Designing a minibinder against a Bifidobacterium simiarum phosphohydrolase

A lone aspartate, the only acidic residue in the binding site, sits on a strand of this phosphohydrolase from Bifidobacterium simiarum. Around it lie a largely uncharged sheet surface and a helix bearing arginine and lysine. Our binder has 64 residues.

Target sequence: MARKQTQPSTFASLDTYELPVVREYSAGGLIFDDQDRVAIIARHSRSGHLEWCLPKGHIEKGETPEQTAVREVHEETGILGEVITSIATIDYWFTGTTQRVHKLVHHYALRMIGGELTVEGDPDHEAEDAIWVRFDDLNDVLSYPNERRIAWLYARKHKK

Starting binder: MSEEEIYRIFEKAKKLFKKIYGDSLDMSGFILWVDTDNKLYVQNINKSLKVEVDENGDVRLVKE

Predicted starting complex, target first:
């Protein structure tokens, strides 16, 4: 299961031509209940601060990104959802000691069709908590700019 | 749209953004979406400038 602890910093000013590139594909998104609330998960950063983020994880062999979003939302939040629409795909890079990682993360809007909020289904136990947050408060609570942008885009596309 | 097509679109957009902003651009965080006008765009998360993606996967500046 993929780990996302912090948003990576900028690329180095010089390309690292000898490091292999690993591509990672993930999916997740905004899981809505019937009260316009979104479930988000908490993880500790290395500095010990709680960071709030959207449920997401690696696309497994044989899955579509939509299937991955449903599975990862369920694993990390306990909520069974179905995809409503695609919101956006985010591209970013980070460089480790032995490799450069290129991530594409597909983000969907999903609606709740079952389940109940819990973090006990996360096999890696990376999520320490999950909460419902009203959609209108999400920008104040989410820790990462990329995920705040996902929320903003959803609002823009669906609030005319 | 396949992941390979998405990758190519992002690479074309990154080349264009690098020409415009040079080395000052934080290349972390590009976003691809279909907007309210039903057109496909790419944007760096830290900039207001966006590029439109056509049906061939080519990018061009959009003046806002």
């Amino acid at each position: 299961m993929a780990r996302k602890q912090t948003q990576p910093s900028t690329f180095a000013s010089l390309d690292t031509y000898e490091l292999p590139v690993v591509r990672e594909y993930s999916a997740g998104g905004l899981i809505f209940d019937d009260q316009d609330r979104v479930a988000i998960i908490a993880r500790h950063s290395r500095s010990g601060h709680l960071e709030w983020c959207l449920p997401k994880g690696h696309i497994e062999k044989g899955e579509t990104p939509e299937q991955t979003a449903v599975r990862e939302v369920h694993e990390e939040t306990g909520i069974l959802g179905e995809v409503i629409t695609s919101i956006a795909t985010i591209d970013y890079w980070f460089t480790g000691t032995t490799q450069r990682v290129h991530k594409l993360v597909h983000h969907y809007a999903l609606r709740m069709i079952g389940g109940e909020l819990t973090v006990e289904g996360d096999p890696d136990h990376e999520a320490e908590d999950a909460i419902w947050v009203r959609f209108d408060d999400l920008n104040d609570v989410l820790s990462y700019p990329n995920e705040r942008r996902i929320a903003w885009l959803y609002a823009r596309k669906h609030k005319k | 749209m396949s992941e390979e097509e998405i990758y190519r679109i992002f690479e074309k957009a990154k080349k264009l953004f690098k020409k415009i902003y040079g080395d000052s651009l934080d290349m972390s965080g590009f976003i691809l979406w279909v907007d309210t006008d039903n057109k496909l765009y790419v944007q760096n998360i830290n900039k207001s400038l966006k590029v439109e993606v056509d049906e061939n996967g080519d990018v061009r500046l959009v003046k806002e």

Every structure and outcome here is computed, with each effect resting on a prediction of the interface rather than a measurement.

At the start, the binder's first helix lies across the target's sheet, and its first strand forms backbone hydrogen bonds with target Thr89 and Asp91. Each mutant is compared with the parent sequence, meaning the best design so far.

1. Would the W33M mutant be predicted to bind less well than the parent sequence? Yes, less well. Trp33, on the binder's first strand, rests against target Ala88 and Leu153. Methionine reaches only Ala88, and neighbouring binder Ile31 loses both of those contacts. A slim, flexible chain probably fills this nonpolar patch less fully than a broad ring, so Trp33 stays.

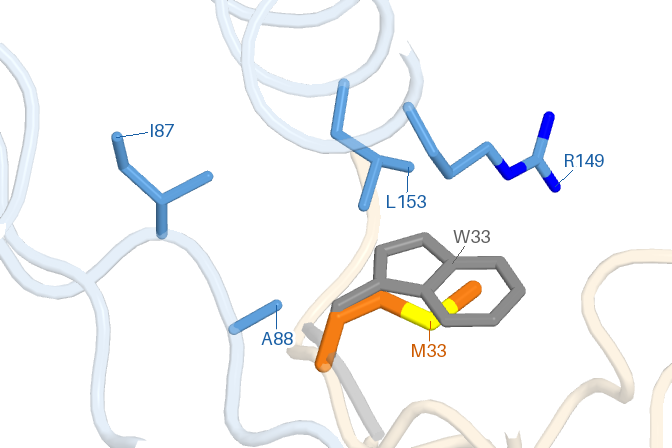
W33M, with the old side chain in gray, the new one in orange, and target residues including Ala88 and Leu153 in blue. Throughout, dashed lines are the polar contacts of just the one model drawn; some don't hold up in repeat predictions, and the text doesn't count them.

2. How does F30M/Q43T stack up against the parent sequence on predicted binding? Roughly level. On the binder's first strand, Met30 keeps the backbone hydrogen bond that Phe30 makes to target Asp91 and adds further contact there. On the second strand, the shorter Thr43 only grazes target Arg149, losing Gln43's hydrogen bond. The mutations may be individually neutral or may cancel, and neither is kept.

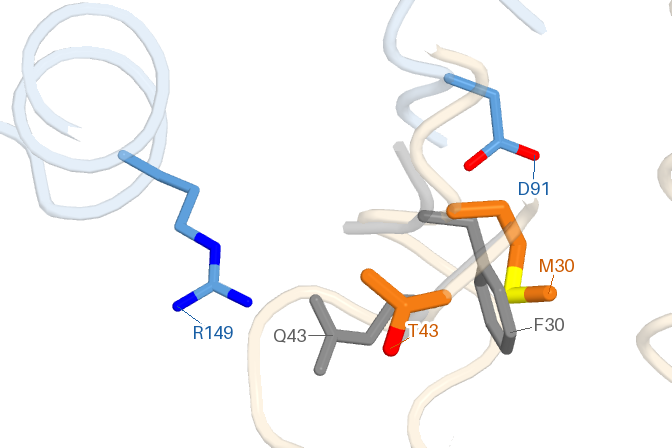
F30M/Q43T with target Asp91 and Arg149.

3. Relative to the parent sequence, is F10N modelled as a tighter or a looser binder? Much looser. From the binder's first helix, Phe10 spans target Thr89, Asp91 and Leu104. Asparagine forms a hydrogen bond to Asp91 but leaves the other two. One polar bond seems a poor exchange for a ring that covers so much of the sheet.

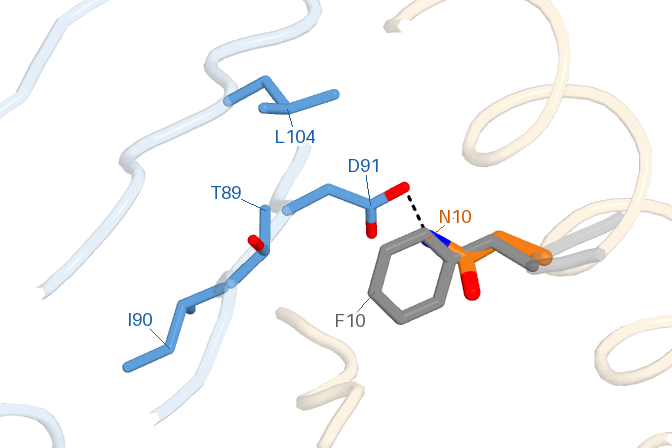
F10N with target Thr89, Asp91 and Leu104.

4. If we swap in K14E, is the binder expected to hold on any differently? Yes, far more weakly. Lys14, further along the same helix, forms a salt bridge with target Asp91. The mutant cannot be placed reliably, so its contacts are unknown, but replacing an attraction with two facing negative charges is a likely cause.

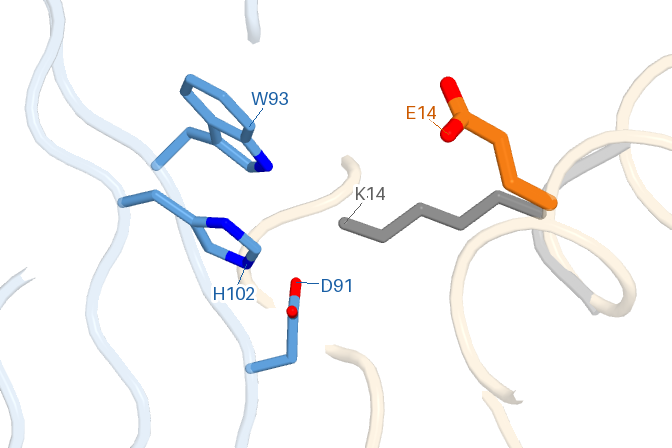
K14E laid onto the parent sequence's pose, with target Asp91, Trp93 and His102.

5. Would E3I be predicted to bind less well than the parent sequence? No, it would bind better. Near the start of the binder's first helix, Glu3 lies against target Tyr25 and Leu104 and hydrogen-bonds to His106. Isoleucine keeps the first two contacts and gives up the bond, while binder Glu4 loses its salt bridge to target Arg23. An aromatic ring and a leucine plausibly prefer a nonpolar neighbour enough to outweigh those losses. This mutant becomes the parent sequence.

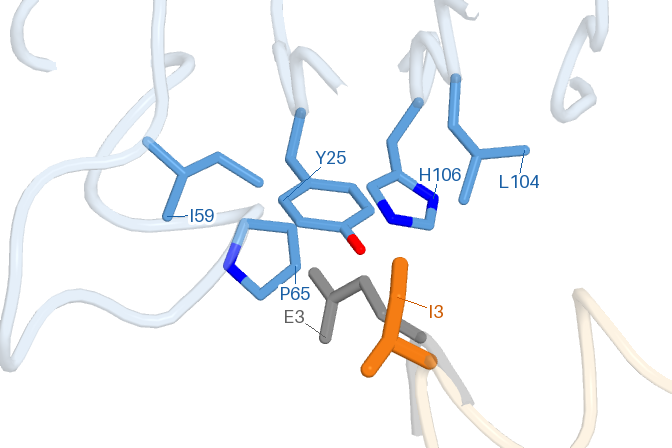
E3I with target Tyr25, Pro65, Leu104 and His106.

6. How does Y7K compare with the new parent sequence in predicted binding? It falls behind. Tyr7, a helical turn beyond binder Ile3, touches target Arg23, His102 and Leu104. Lysine leaves all three and hydrogen-bonds to target Tyr25, which Ile3 no longer touches. The lost ring coverage probably matters more than the new bond, and Tyr7 stays.

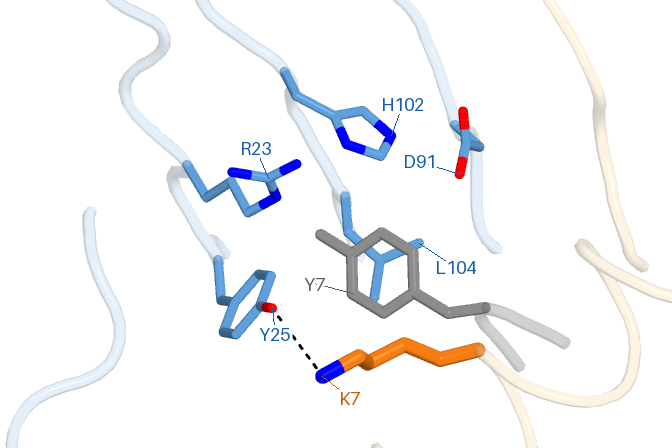
Y7K with target Arg23, Tyr25, His102 and Leu104.

7. Is S28D modelled as tighter or looser than the parent sequence? Neither, as predicted affinity is about the same. Ser28, in the loop before the binder's first strand, touches target Trp93 and hydrogen-bonds to its backbone. Aspartate merely brushes target Tyr92. The serine's contacts therefore seem dispensable, but with nothing gained the mutation is not kept.

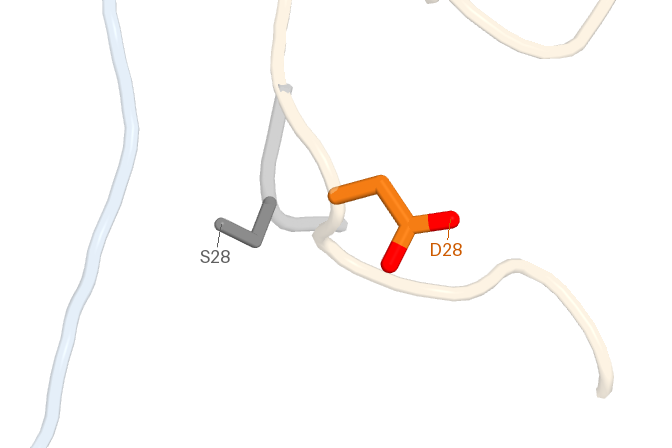
S28D, with the old binder laid onto the new pose and no target residue close enough to draw.

8. If we introduce F10H, does the predicted grip change? Yes, it weakens greatly. At this binder helix position, histidine still meets target Asp91 and Leu104 but misses Thr89, which phenylalanine reaches. A ring alone is apparently insufficient, perhaps because histidine's is smaller and more polar.

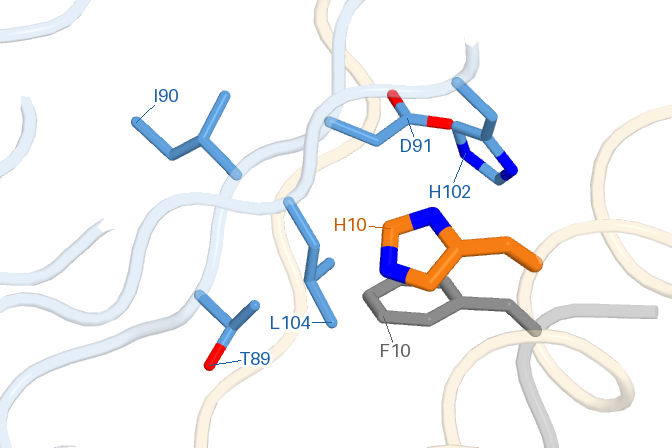
F10H with target Thr89, Asp91 and Leu104.

9. Would Y41K be expected to bind less well than the parent sequence? No, about as well. Position 41 lies on the binder's second strand, where neither tyrosine nor lysine makes lasting contact with the target. That probably explains why so large a chemical change matters so little. Tyr41 is retained.

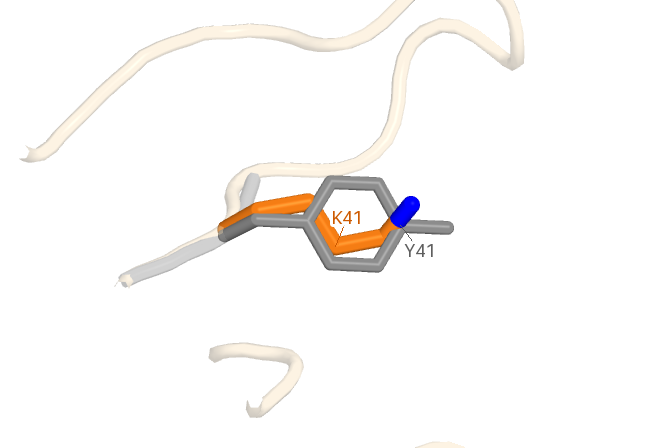
Y41K, with no target residue near enough to be drawn.

10. Where does I6K/V34E stand against the parent sequence on predicted binding? Ahead of it. In the binder's first helix, Ile6 touches target Leu104, whereas Lys6 lies along target Thr89 and His106 and hydrogen-bonds to both. On the first strand, Val34 offers target Lys157 a backbone hydrogen bond, whereas Glu34 rests against it and forms a salt bridge. Both new side chains find suitable polar partners, but we cannot divide the credit. Both join E3I in the new parent sequence.

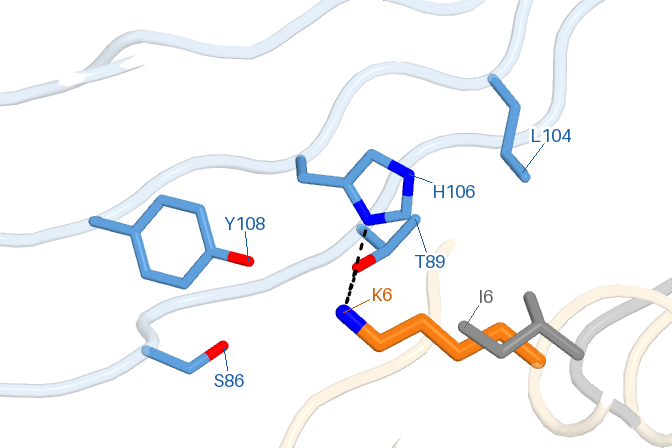
I6K with target Thr89, Leu104 and His106.

11. Relative to this parent sequence, is F10V predicted to be tighter or looser? Far looser. Valine keeps this binder helix position nonpolar, yet it touches only target Asp91, losing phenylalanine's contacts with Thr89 and Leu104. Taken with asparagine and histidine, this suggests that the position needs reach as well as hydrophobicity.

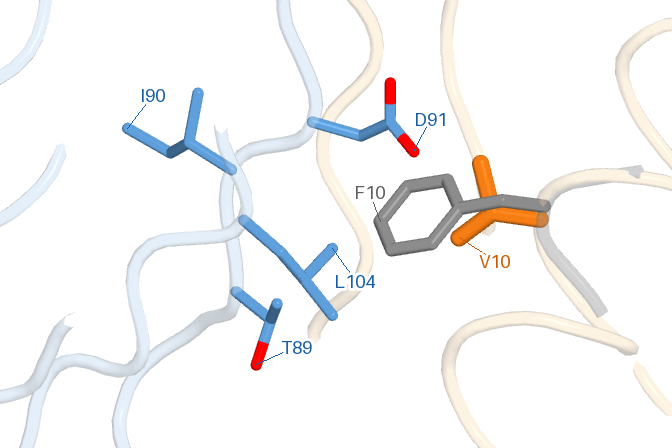
F10V with target Thr89, Asp91 and Leu104.

12. With I3K swapped in, is the binder expected to hold the target any differently? Yes, much of its hold is lost. In the current parent sequence, Ile3 on the first helix sits against target Tyr25 and Pro65. No dependable pose emerges for the lysine mutant, so we can only infer that a long, positively charged chain suits this nonpolar corner badly.

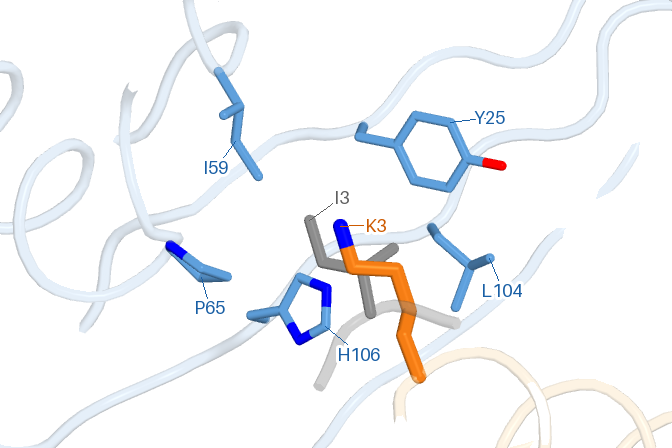
I3K with target Tyr25, Ile59 and Pro65.

13. Would I3D be predicted to bind less well than the parent sequence? Yes, less well. Aspartate gives up binder Ile3's contact with target Pro65, touches Tyr25 and Leu104, and hydrogen-bonds to His106, much as the original glutamate does. That bond may help an acid fare better here than lysine, but isoleucine outperforms all three charged residues and stays.

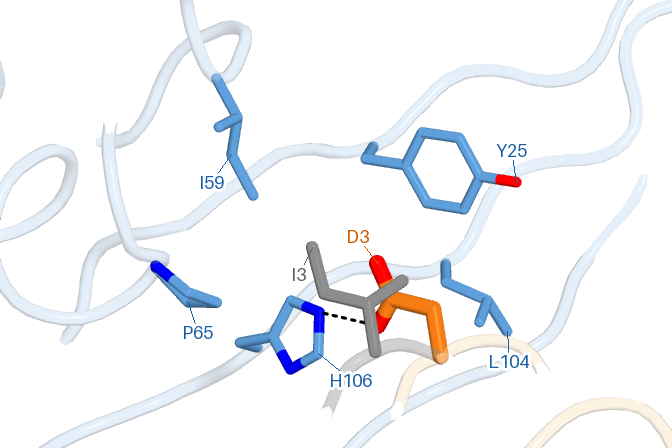
I3D with target Tyr25, Pro65, Leu104 and His106.

14. How does E34I/I45Y measure up to the parent sequence on predicted binding? Far behind it. Isoleucine cannot form the salt bridge from binder strand position 34 to target Lys157, and tyrosine adds bulk at binder loop position 45, which currently has no stable target contact. The mutant's placement is uncertain, and either mutation could be responsible. Earlier designs dock with valine at 34, so the missing bridge may not be the whole story.

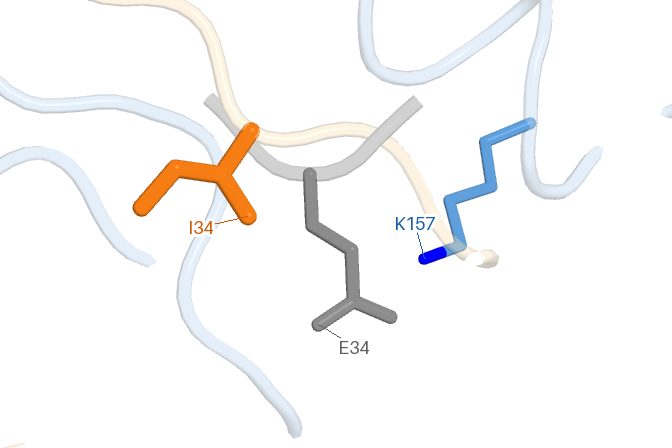
E34I laid onto the parent sequence's pose, with target Lys157.

15. Is I31E modelled as a tighter or a looser binder than the parent sequence? A much looser one. Ile31 nestles against target Ala88 and Ile90, between binder strand residues 30 and 32, whose backbones bond to the target. The model finds no trustworthy arrangement for the mutant. Burying a charge against these hydrocarbon side chains is probably costly and might also disturb the strand pairing.

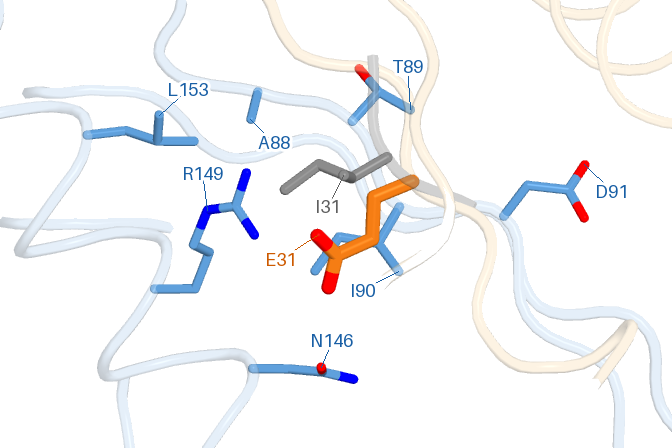
I31E laid onto the parent sequence's pose, with target Ala88, Ile90 and Leu153.

16. If we bring in W33Y/E64Q, does the modelled hold change? Not really. On the binder's first strand, Tyr33 touches target Ala88 and Leu153 just as tryptophan does, preserving the contact that methionine loses. Position 64, the binder's last residue, stays clear of the target as either glutamate or glutamine. Neither mutation is carried forward.

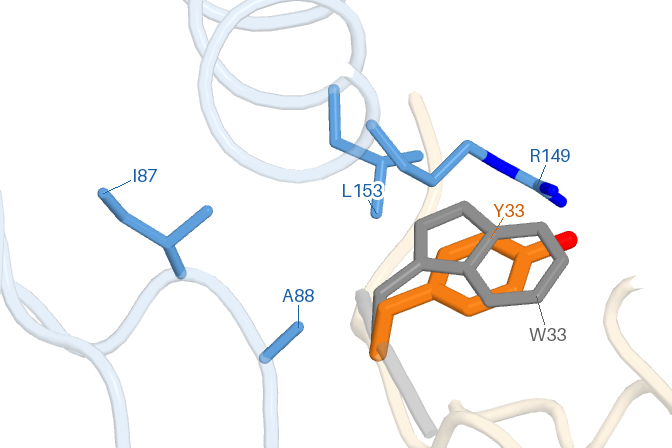
W33Y with target Ala88 and Leu153.

17. Would S24G/W33Y be expected to bind less well than the parent sequence? No, about equally well. Binder loop position 24 has no persistent target contact as serine or glycine, and Tyr33 again covers target Ala88 and Leu153. Two level results with different accompanying mutations suggest that tyrosine can stand in for tryptophan. The parent sequence is unchanged.

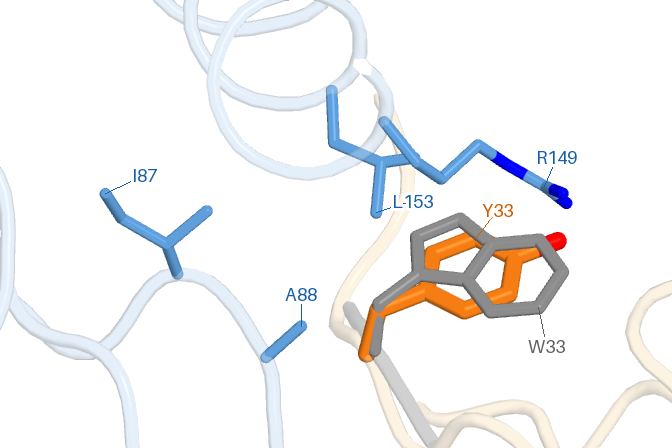
W33Y with target Ile87, Ala88, Arg149 and Leu153.

18. How does F10H fare in predicted binding now that the parent sequence carries Lys6 and Glu34? It trails far behind. Once more, the binder's histidine keeps target Asp91 and Leu104 but misses Thr89. The polar contacts added elsewhere do not appear to relax the need for phenylalanine's larger, nonpolar ring.

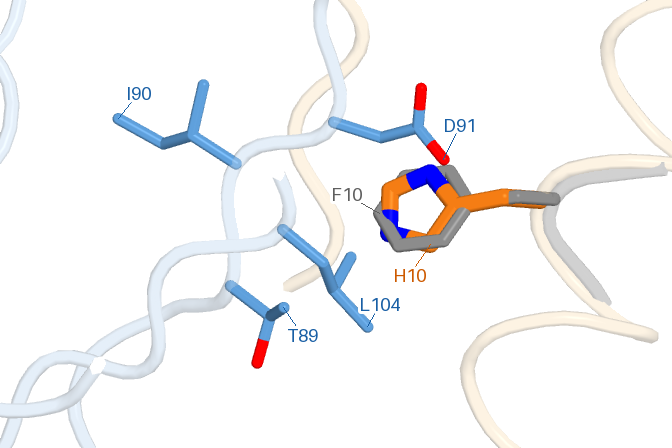
F10H with target Thr89, Ile90, Asp91 and Leu104.

19. Relative to the parent sequence, is F10D/E34Q predicted to be tighter or looser? Much looser, with no reliable docked structure. Aspartate replaces the binder helix's phenylalanine with a negative charge near target Asp91, while glutamine removes the strand's charge that pairs with target Lys157. The other mutants at position 10 make F10D the likelier culprit, though the two effects are not separated here.

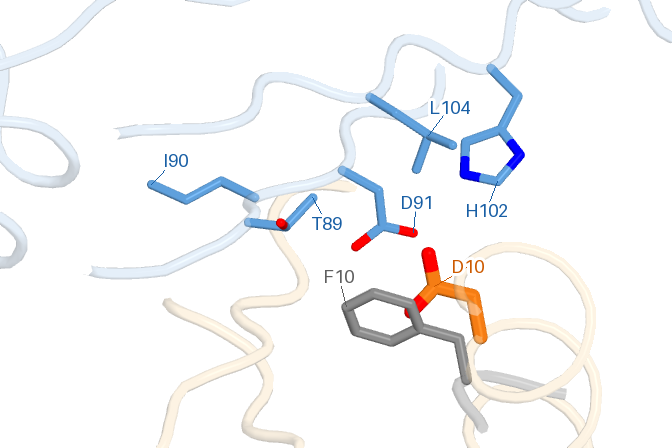
F10D with target Thr89, Asp91 and Leu104.

The best design overall is E3I/I6K/V34E, which has a confidently modelled interface and is predicted to bind far better than the starting binder.

Final binder: MSIEEKYRIFEKAKKLFKKIYGDSLDMSGFILWEDTDNKLYVQNINKSLKVEVDENGDVRLVKE

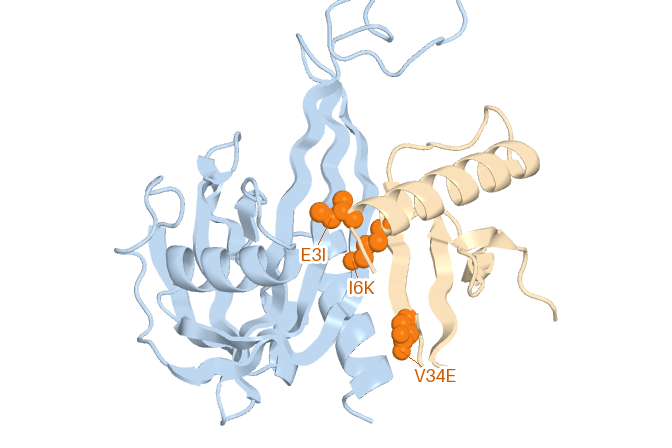
The whole final complex, with the target in pale blue, the binder in pale orange, and side chains that differ from the start as orange spheres.

So what does this target want? The predictions favor a binder strand paired with the backbone of target Thr89 and Asp91, with nonpolar side chains covering the surface nearby. On that strand, they favor isoleucine at 31 against target Ala88 and Ile90, and tryptophan or tyrosine at 33 against Ala88 and Leu153. On the binder's helix, they favor isoleucine at 3 beside target Tyr25 and Pro65, tyrosine at 7 near His102, and especially phenylalanine at 10 across Thr89, Asp91 and Leu104.

Around this core, the predictions favor matched polar partners: binder Lys14 for target Asp91 and, supported only as a pair, binder Lys6 for target Thr89 and His106 with binder Glu34 for target Lys157. Binder positions 24, 28, 41 and 64 appear tolerant of the changes tried. The things to avoid are a charge at binder position 3, an acid at 14 or 31, lysine at 7, methionine at 33, and a smaller or more polar side chain at 10.